Target, replication restart protein PriB: MNTLELSARVLECGAMRHTPAGLPALELLLVHESEVVEAGHPRRVELTISAVALGDLALLLADTPLGTEMQVQGFLAPARKDSVKVKLHLQQARRIAGSMGRDPLVG

Starting antibody Fv, with its heavy chain (HC) and light chain (LC) each numbered sequentially: VH: EVQLQQSGAELVRPGALVKLSCKASGFTSTEYSIHWVKQRPEQGLELIGWILPSYGSTIYDPKFQDKASITADTSSNTAYLQLSSLTSEDTAVYYCARVNDEGYQYWGQGTTLTVSS VL: DIKMTQSPSSMSASLGESVTITCKASRDIDDYLSWYQQKPWKSPKTLIYYADELADGVPSRFSGSGSGQDYSLTISSLESDDTATYYCLQLYDSIQTFGSGTKLELK

The predicted pose of the binder on its target:
């Protein structure tokens, strides 16, 4: 199983491009912040992750305002062959209510 | 067997309009785009544009935006390239190709267009 | 628009030698680079996709390498059938661009 769910803010939203096959492709940079319990202790988590949406999802996410908070679901794949860096391939995304207007670069 | 069959050679006068065709057989996938590529005599390959029939998307190289029109008929698995206001600069071989995420997978045999006064 | 600078424009080599053809993109194209072979009066034939993946039915003496902006096609153990013009193509952008071609002749 390769499934990831994440709450995130949009840090960057790229221009629409197309895959070689001709599908719409949209690259995003997402930032996540949370607090989790690890080995019995609270830990703050902050991460930045590259994401990509293809096809209809790319069209739906086009021009998403910076700072928009979303719940996303997808899978991880290498950013490129043999890379340890990963990219989140989005399969679902929905806006979290009341999240409009936060600028991710201010944090 | 997957094949792209292009229409036959054309000899036309300057100012005319021509419509070239590219018929796909041997597959039913709509995940391929159809690209049109121009090659002038003894010169390199040049993208004209492409269409993804499943999305209806069409993209043109700016150099061809006022010259070319690309369409597709999904019921017959045929793509078309229409060229207008022909000049001697349009004399070339025109290839169609089916392209997936691995790139150009299948090429047509090419159609020779000659524009002569 | 992404420019592809291919070199050399032509070359001669002997049977059994190795040759290398290069392509430089005007920006990082994330390994979206393919190599094609074209013989006179024939349609192009795909050799390499994703910078280094060999297309079906292509002999292993053809190999691709590179990343980012700089890519190479190497043909080892040259055979007379390798006389052709070779093109690179970037498929990163919505408008793909070919290199200018390299004409390879065997002595």
């Amino acid at each position: 199983m390769n499934t990831l769910e994440l709450s995130a803010r949009v840090l960057e939203c790229g221009a629409m491009r197309h895959t070689p096959a001709g599908l719409p492709a949209l690259e995003l940079l997402l930032v996540h912040e949370s607090e989790v319990v690890e080995a019995g202790h609270p830990r703050r988590v902050e991460l930045t992750i590259s994401a990509v949406a293809l096809g209809d999802l790319a069209l739906l996410l086009a021009d998403t305002p910076l700072g928009t908070e979303m719940q996303v679901q997808g899978f991880l794949a290498p950013a490129r062959k043999d890379s340890v860096k990963v990219k989140l391939h989005l399969q679902q995304a929905r806006r979290i209510a009341g999240s409009m207007g936060r600028d991710p670069l201010v944090g | 067997e997957v094949q792209l069959q292009q229409s036959g050679a054309e000899l036309v006068r300057p100012g005319a309009l021509v419509k070239l065709s590219c018929k796909a057989s041997g597959f039913t996938s709509t995940e391929y785009s159809i690209h049109w590529v121009k090659q002038r005599p003894e010169q390199g390959l040049e993208l004209i544009g492409w269409i993804l029939p499943s999305y209806g998307s069409t993209i043109y190289d700016p150099k061809f935006q006022d010259k070319a029109s690309i369409t597709a008929d999904t019921s017959s698995n045929t793509a078309y390239l229409q060229l207008s206001s022909l000049t001697s600069e349009d004399t070339a071989v025109y290839y169609c190709a089916r392209v997936n995420d691995e790139g150009y997978q299948y090429w047509g045999q090419g159609t020779t267009l000659t524009v002569s006064s | 628009d992404i420019k592809m600078t291919q070199s050399p424009s032509s070359m001669s080599a002997s049977l059994g030698e190795s040759v290398t053809i290069t392509c430089k993109a005007s920006r990082d194209i994330d390994d979206y680079l393919s190599w094609y072979q074209q013989k006179p009066w024939k349609s192009p034939k795909t050799l390499i996709y994703y910078a280094d993946e060999l297309a079906d039915g292509v002999p292993s003496r053809f190999s691709g390498s590179g990343s980012g902006q700089d890519y190479s096609l190497t043909i080892s153990s040259l055979e007379s059938d390798d006389t052709a013009t070779y093109y690179c193509l970037q498929l990163y952008d919505s408008i793909q661009t070919f290199g200018s071609g390299t004409k390879l002749e065997l002595k």

All structures and binding outcomes described here are computational predictions, not measurements.

## Variant 1: HC 32 and LC 96

With HC Tyr32→Phe and LC Gln96→Arg, the modelled interface improved. Gln96, in CDR-L3, had made no lasting contact, whereas arginine hydrogen-bonded to the backbone of PriB His18, Thr19 and Pro20. Its long side chain and multiple donors suit exposed backbone carbonyls. HC Ser33, Val99 and Asp101 also gained contacts with target Pro20 or Ala21. HC 32 only grazed Ala21 either way, making arginine the likelier contributor. Both substitutions entered the parent sequence.

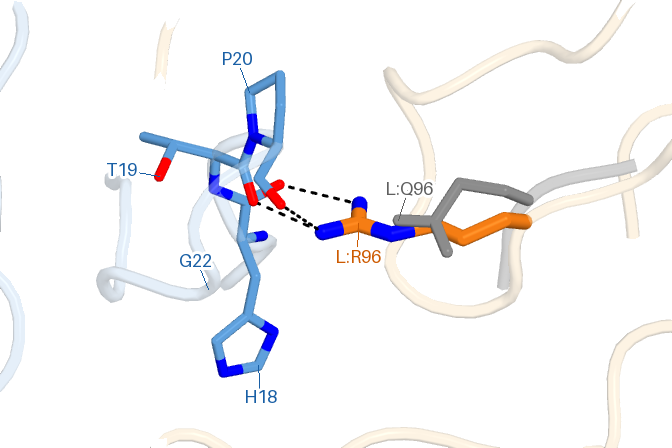
LC Gln96→Arg beside PriB His18, Thr19, Pro20 and Gly22, with the old side chain in gray, the new one in orange and target residues in blue. Dashes in these pictures mark polar contacts in a single prediction; only those that persist from model to model count as bonds in the text.

## Variant 2: LC 52 and LC 94

LC Asp52→Asn with LC Ser94→Tyr was strongly disfavored by the calculation. Ser94, in CDR-L3, had hydrogen-bonded to both the backbone and side chain of target His18. Tyrosine kept only the packing, probably because its hydroxyl sits too far out. HC Ile59 and LC Arg96 lost their His18 contacts too, and a new hydrogen bond from Asn52 to target Arg80 did not compensate.

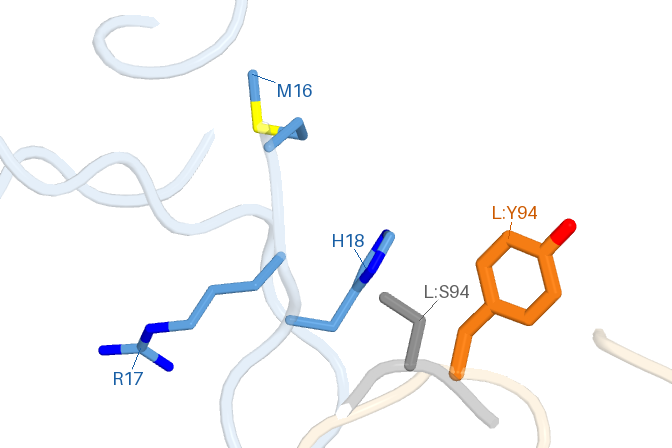
LC Ser94→Tyr with PriB Met16, Arg17 and His18.

## Variant 3: HC 55 and LC 92

Pairing HC Tyr55→Ser with LC Tyr92→Phe left predicted binding about the same, and the parent sequence stayed. Phenylalanine still lay against target Arg17, suggesting that the hydroxyl was dispensable. In CDR-H2, serine gave up Tyr55's packing against target Leu23, Pro24, Gly55 and Leu59, along with its hydrogen bonding to Asp56. The contacts do not explain why this cost so little.

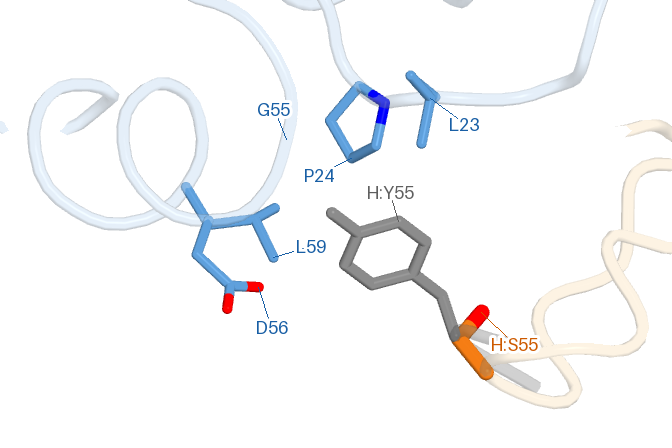
HC Tyr55→Ser near PriB Leu23, Pro24, Gly55, Asp56 and Leu59.

## Variant 4: HC 55 and LC 92

The combination of HC Tyr55→Val and LC Tyr92→Ala was expected to be a weaker binder. Valine, like serine, had no stable contact with PriB. This time, however, the ring at LC 92 was also gone, and alanine only brushed target Arg17 and His18. The comparison suggests that an aromatic face against Arg17 is useful, although valine may have carried its own cost.

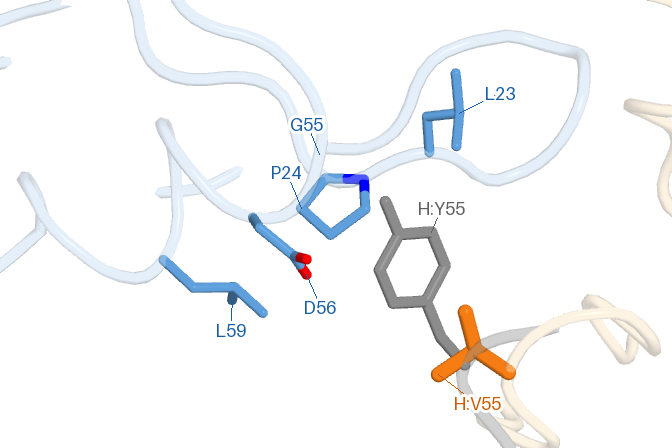
HC Tyr55→Val near PriB Leu23, Pro24, Gly55, Asp56 and Leu59.

## Variant 5: HC 31 and HC 101

HC Glu31→Gly and HC Asp101→Glu made little difference by the score and were not kept. Position 31, in CDR-H1, hardly met target Ala21 in either form. In CDR-H3, the longer glutamate lost aspartate's hydrogen bond to the Ala21 backbone but still packed there and still bonded to target Thr19, which may be the more important partner.

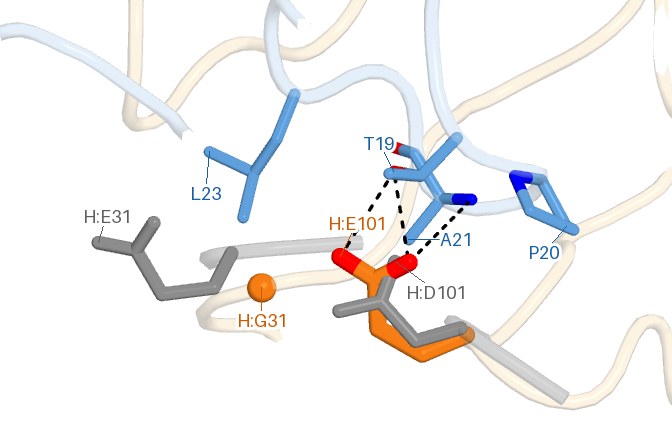
HC Asp101→Glu and HC Glu31→Gly around PriB Thr19, Pro20, Ala21 and Leu23.

## Variant 6: HC 32 and HC 55

The calculation favored HC Phe32→Gly together with HC Tyr55→Arg. Arginine preserved the packing against target Leu23, Pro24 and Gly55, though not Leu59, and replaced tyrosine's hydrogen bonding to Asp56 with a salt bridge. A hydrocarbon stem ending in a positive charge plausibly suits this nonpolar patch beside an acidic helix residue. Gly32 remained marginal to the interface, while LC Asp28 gained a salt bridge to target Arg80, so the credit cannot be assigned cleanly. Both substitutions were carried forward.

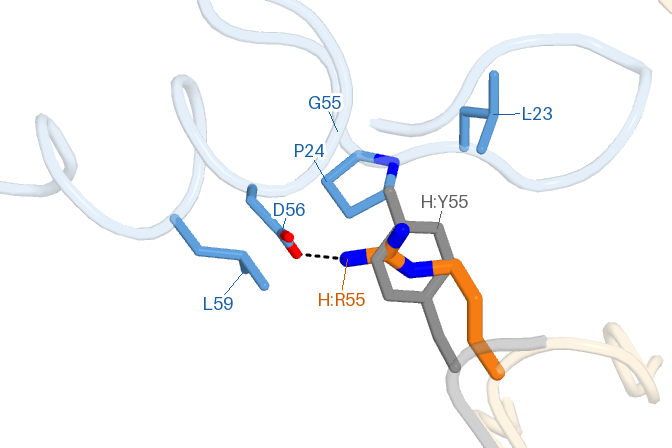
HC Tyr55→Arg with PriB Leu23, Pro24, Gly55, Asp56 and Leu59.

## Variant 7: HC 50 and HC 55

The modelled interface deteriorated sharply with HC Trp50→Leu and HC Arg55→Leu. The broad indole of Trp50 had covered target His18 and Gly22, while leucine scarcely reached Gly22. Leu55 retained only Pro24 and could not pair with Asp56. Either CDR-H2 loss could have mattered, and a new salt bridge between LC Asp30 and target Lys87 did not offset them.

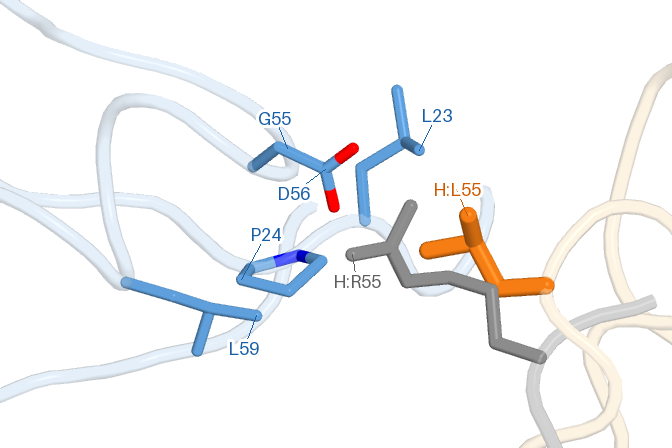
HC Arg55→Leu near PriB Leu23, Pro24, Gly55, Asp56 and Leu59.

## Variant 8: HC 101 and LC 31

A variant carrying HC Asp101→Glu and LC Asp31→Glu was about as likely to bind as the parent sequence, by the model, and was set aside. Glu101 again held target Thr19 and lost the Ala21 backbone bond, this time adding packing against Leu23. LC Glu31 reached far enough to form a salt bridge with target Arg80. Exposed ion pairs compete with water, which may explain the lack of gain.

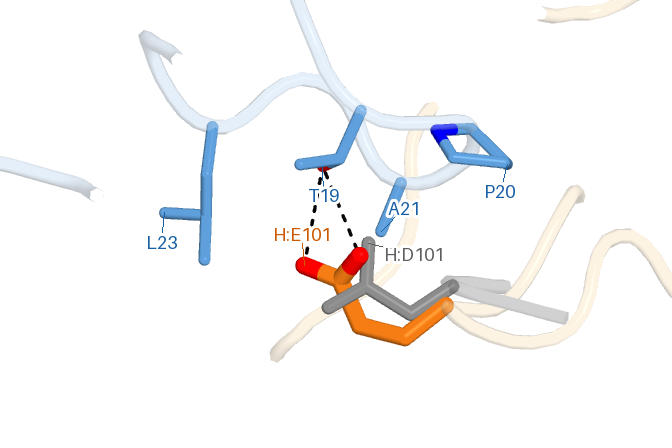
HC Asp101→Glu beside PriB Thr19, Pro20, Ala21 and Leu23.

## Variant 9: HC 57 and LC 31

The calculation was essentially indifferent to HC Ser57→Ile with LC Asp31→Glu, so neither was retained. Ser57 had only skimmed target Gly22. Isoleucine packed against Pro24, but HC Arg55 lost that same contact, suggesting a simple exchange. LC Glu31 hardly touched target Arg80 here, so its earlier salt bridge was not dependable.

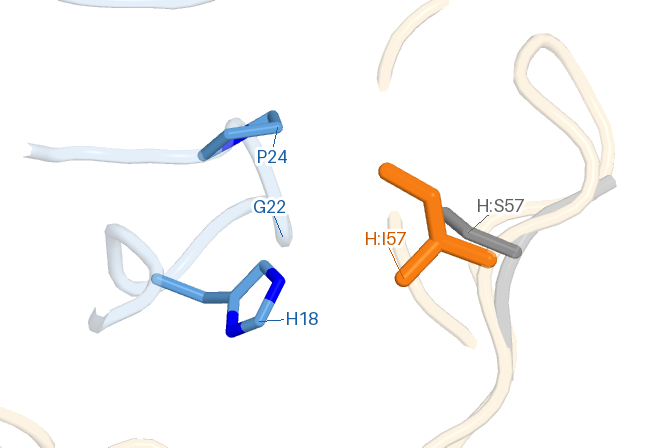
HC Ser57→Ile with PriB His18, Gly22 and Pro24.

## Variant 10: HC 31 and HC 33

HC Glu31→Asn plus HC Ser33→Gln was far inferior by the score. Ser33, in CDR-H1, had hydrogen-bonded to the backbone of target Pro20, and its own backbone had bonded to that of Ala21. Glutamine kept only the packing against Ala21, perhaps because it was too large to let the loops approach closely. Asn31 lost just a faint contact with target Leu23, making position 33 the likelier cause.

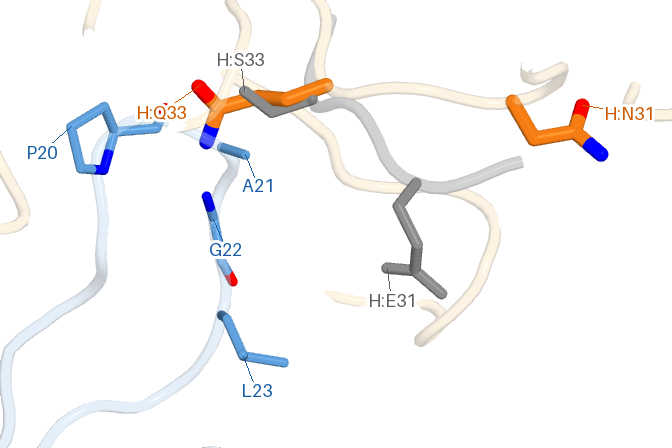
HC Ser33→Gln and HC Glu31→Asn near PriB Pro20, Ala21, Gly22 and Leu23.

## Variant 11: HC 31 and LC 96

HC Glu31→Leu and the reversion LC Arg96→Gln made the antibody less likely to bind, by the model. Glutamine lost arginine's bonds to the backbone of target His18, Thr19 and Pro20. HC Ser33 also lost its hydrogen bonds and HC Leu52 left target Leu23, although LC Tyr92 gained a backbone bond to Arg17. Leu31 made no firm contact. Together with variant 1, this suggests that Arg96 helps seat the target loop for other residues.

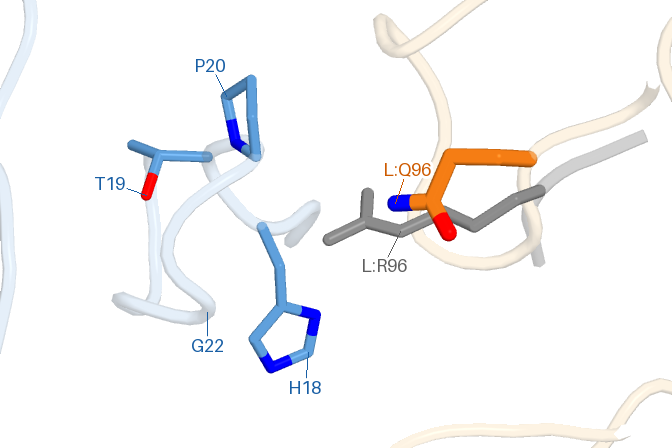
LC Arg96→Gln beside PriB His18, Thr19, Pro20 and Gly22.

## Variant 12: HC 57 and HC 101

Introducing HC Ser57→Leu and HC Asp101→His gave a weaker predicted binder. Histidine still packed against target Ala21 but lost the hydrogen bonds to its backbone and to Thr19. Since glutamate had kept Thr19 and been tolerated, a carboxylate here appears useful. The LC Asp30 salt bridge to target Arg80 also disappeared. New contacts, including Leu57 against target His18 and HC Asn100 with the Ala21 backbone, were not enough.

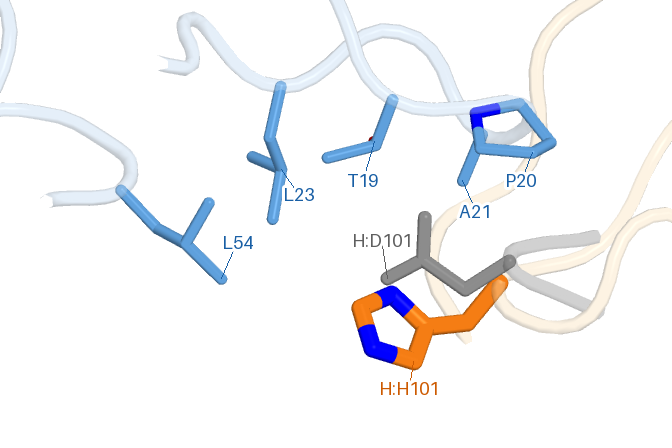
HC Asp101→His with PriB Thr19, Pro20, Ala21, Leu23 and Leu54.

## Variant 13: LC 32 and LC 94

The calculation heavily disfavored LC Tyr32→Phe combined with LC Ser94→Ala. Phenylalanine preserved the packing against target Pro20. Alanine still touched target His18 but, lacking a hydroxyl, lost serine's hydrogen bonds, and HC Ile59 again came away from His18. With a small replacement faring as poorly as a large one, bulk alone seems unlikely to explain the sensitivity of position 94.

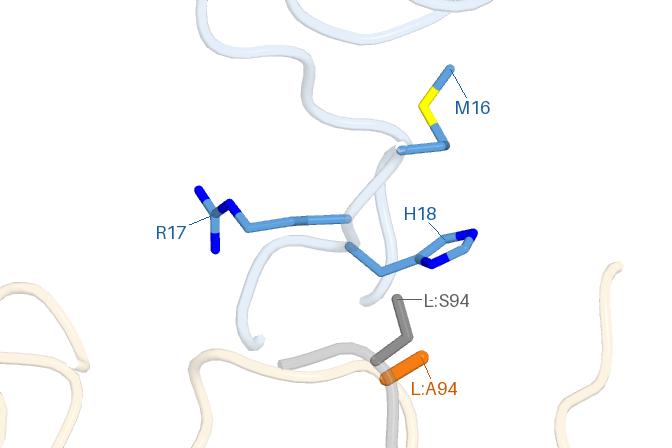
LC Ser94→Ala with PriB Met16, Arg17 and His18.

## Variant 14: HC 52 and LC 32

HC Leu52→Asn with LC Tyr32→Ile was expected to be a stronger binder. In CDR-H2, asparagine traded packing against target Gly22 and Leu23 for a hydrogen bond to the Ala21 backbone, a natural role for a short amide. In CDR-L1, isoleucine maintained the contact with target Pro20 without a ring. LC Asp28 and Asp30 lost their salt bridges to target Arg80, while Asp30 paired with Lys87 and LC Tyr92 gained a backbone bond to Arg17. The substitutions were not tested separately, and both joined the parent sequence.

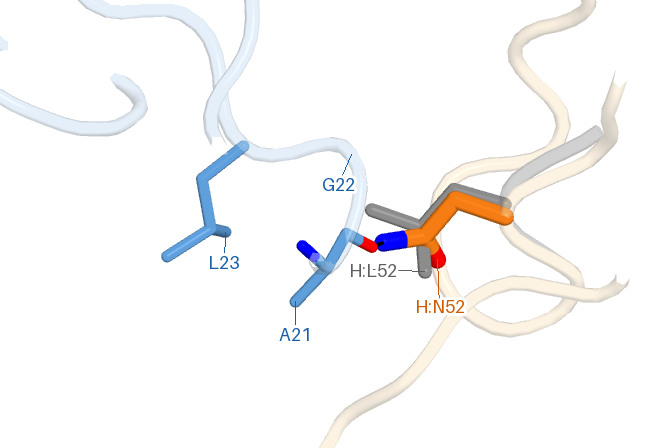
HC Leu52→Asn beside PriB Ala21, Gly22 and Leu23.

## Variant 15: HC 55 and LC 50

The pair HC Arg55→Lys and LC Tyr50→Ile was inferior by the score. Lysine kept the charge and the contact with target Leu23, yet lost Pro24 and the Asp56 salt bridge. Arginine's longer reach and broad guanidinium group may therefore matter. Ile50 also gave up tyrosine's light touch on target Pro20, which could have contributed.

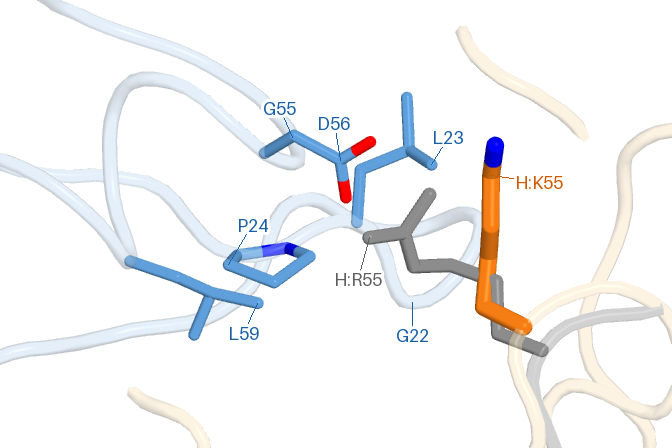
HC Arg55→Lys near PriB Gly22, Leu23, Pro24, Gly55, Asp56 and Leu59.

## Variant 16: HC 59 and LC 32

With HC Ile59→Ala and LC Ile32→Gln, the modelled interface deteriorated. Alanine was too short to reach target His18, and LC Ser94 stopped packing against that residue too. Gln32 still met target Pro20, although a polar amide is probably a poorer partner for the proline ring. Both changes withdrew nonpolar surface, and their effects cannot be separated.

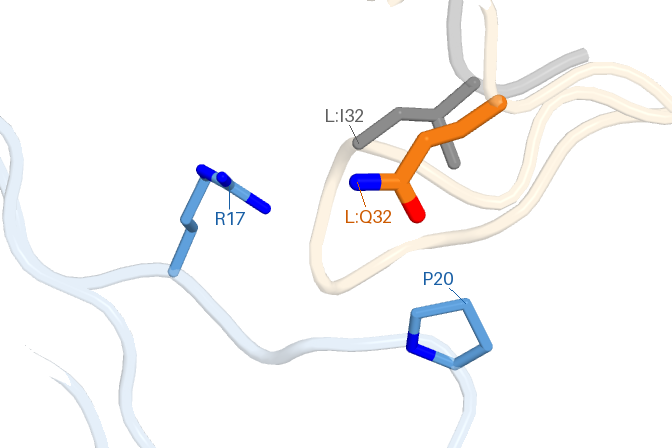
LC Ile32→Gln with PriB Arg17 and Pro20.

## Variant 17: HC 55 and LC 94

HC Arg55→Ile alongside LC Ser94→Ile was much less likely to bind, by the model. Ile55 kept target Leu23 but lost Pro24 and the Asp56 salt bridge. Ile94 packed against target His18 without hydrogen bonding, and HC Ile59 once more lost its contact there. The backbone bond from LC Tyr92 to target Arg17 also went. Every replacement of Ser94 had now accompanied a large predicted loss, though always with a second substitution.

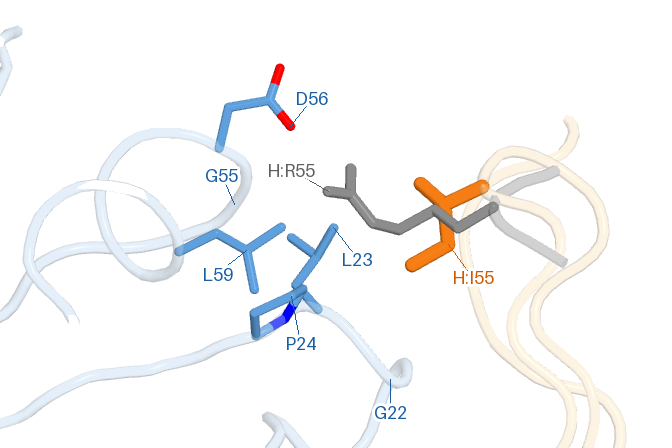
HC Arg55→Ile near PriB Gly22, Leu23, Pro24, Gly55, Asp56 and Leu59.

## The final design

Variant 14 was the best overall, far superior to the start by the score and with a confidently predicted interface. It carried HC Tyr32→Gly, Leu52→Asn and Tyr55→Arg, plus LC Tyr32→Ile and Gln96→Arg.

Final sequence: VH: EVQLQQSGAELVRPGALVKLSCKASGFTSTEGSIHWVKQRPEQGLELIGWINPSRGSTIYDPKFQDKASITADTSSNTAYLQLSSLTSEDTAVYYCARVNDEGYQYWGQGTTLTVSS VL: DIKMTQSPSSMSASLGESVTITCKASRDIDDILSWYQQKPWKSPKTLIYYADELADGVPSRFSGSGSGQDYSLTISSLESDDTATYYCLQLYDSIRTFGSGTKLELK

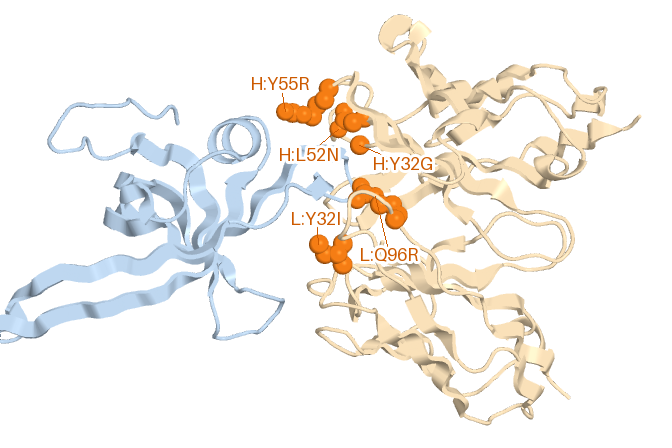
The final complex, with PriB in pale blue, the antibody in pale orange and side chains that differ from the start as orange spheres.

## What PriB wants from a binder

The predictions favor a close grip on PriB Arg17 to Pro24, a pair of strands joined by a turn at Pro20 and Ala21. Its backbone suits hydrogen-bonding partners: arginine at LC 96, a small serine at HC 33 and asparagine at HC 52. Target His18 is best served by serine at LC 94, with HC Trp50 and Ile59 packed around it. Target Thr19 suits a carboxylate at HC 101, Pro20 a nonpolar side chain at LC 32, and Arg17 an aromatic ring at LC 92. At HC 55, the calculations favor arginine, which spans target Leu23 and Pro24 and pairs with Asp56.

The changes to avoid, by the model, are replacing LC Ser94 or Arg96, enlarging HC Ser33, trimming the side chains around target His18, and swapping HC Arg55 for lysine, leucine or isoleucine. Extra packing from HC 57 and an added salt bridge to target Arg80 brought no predicted gain.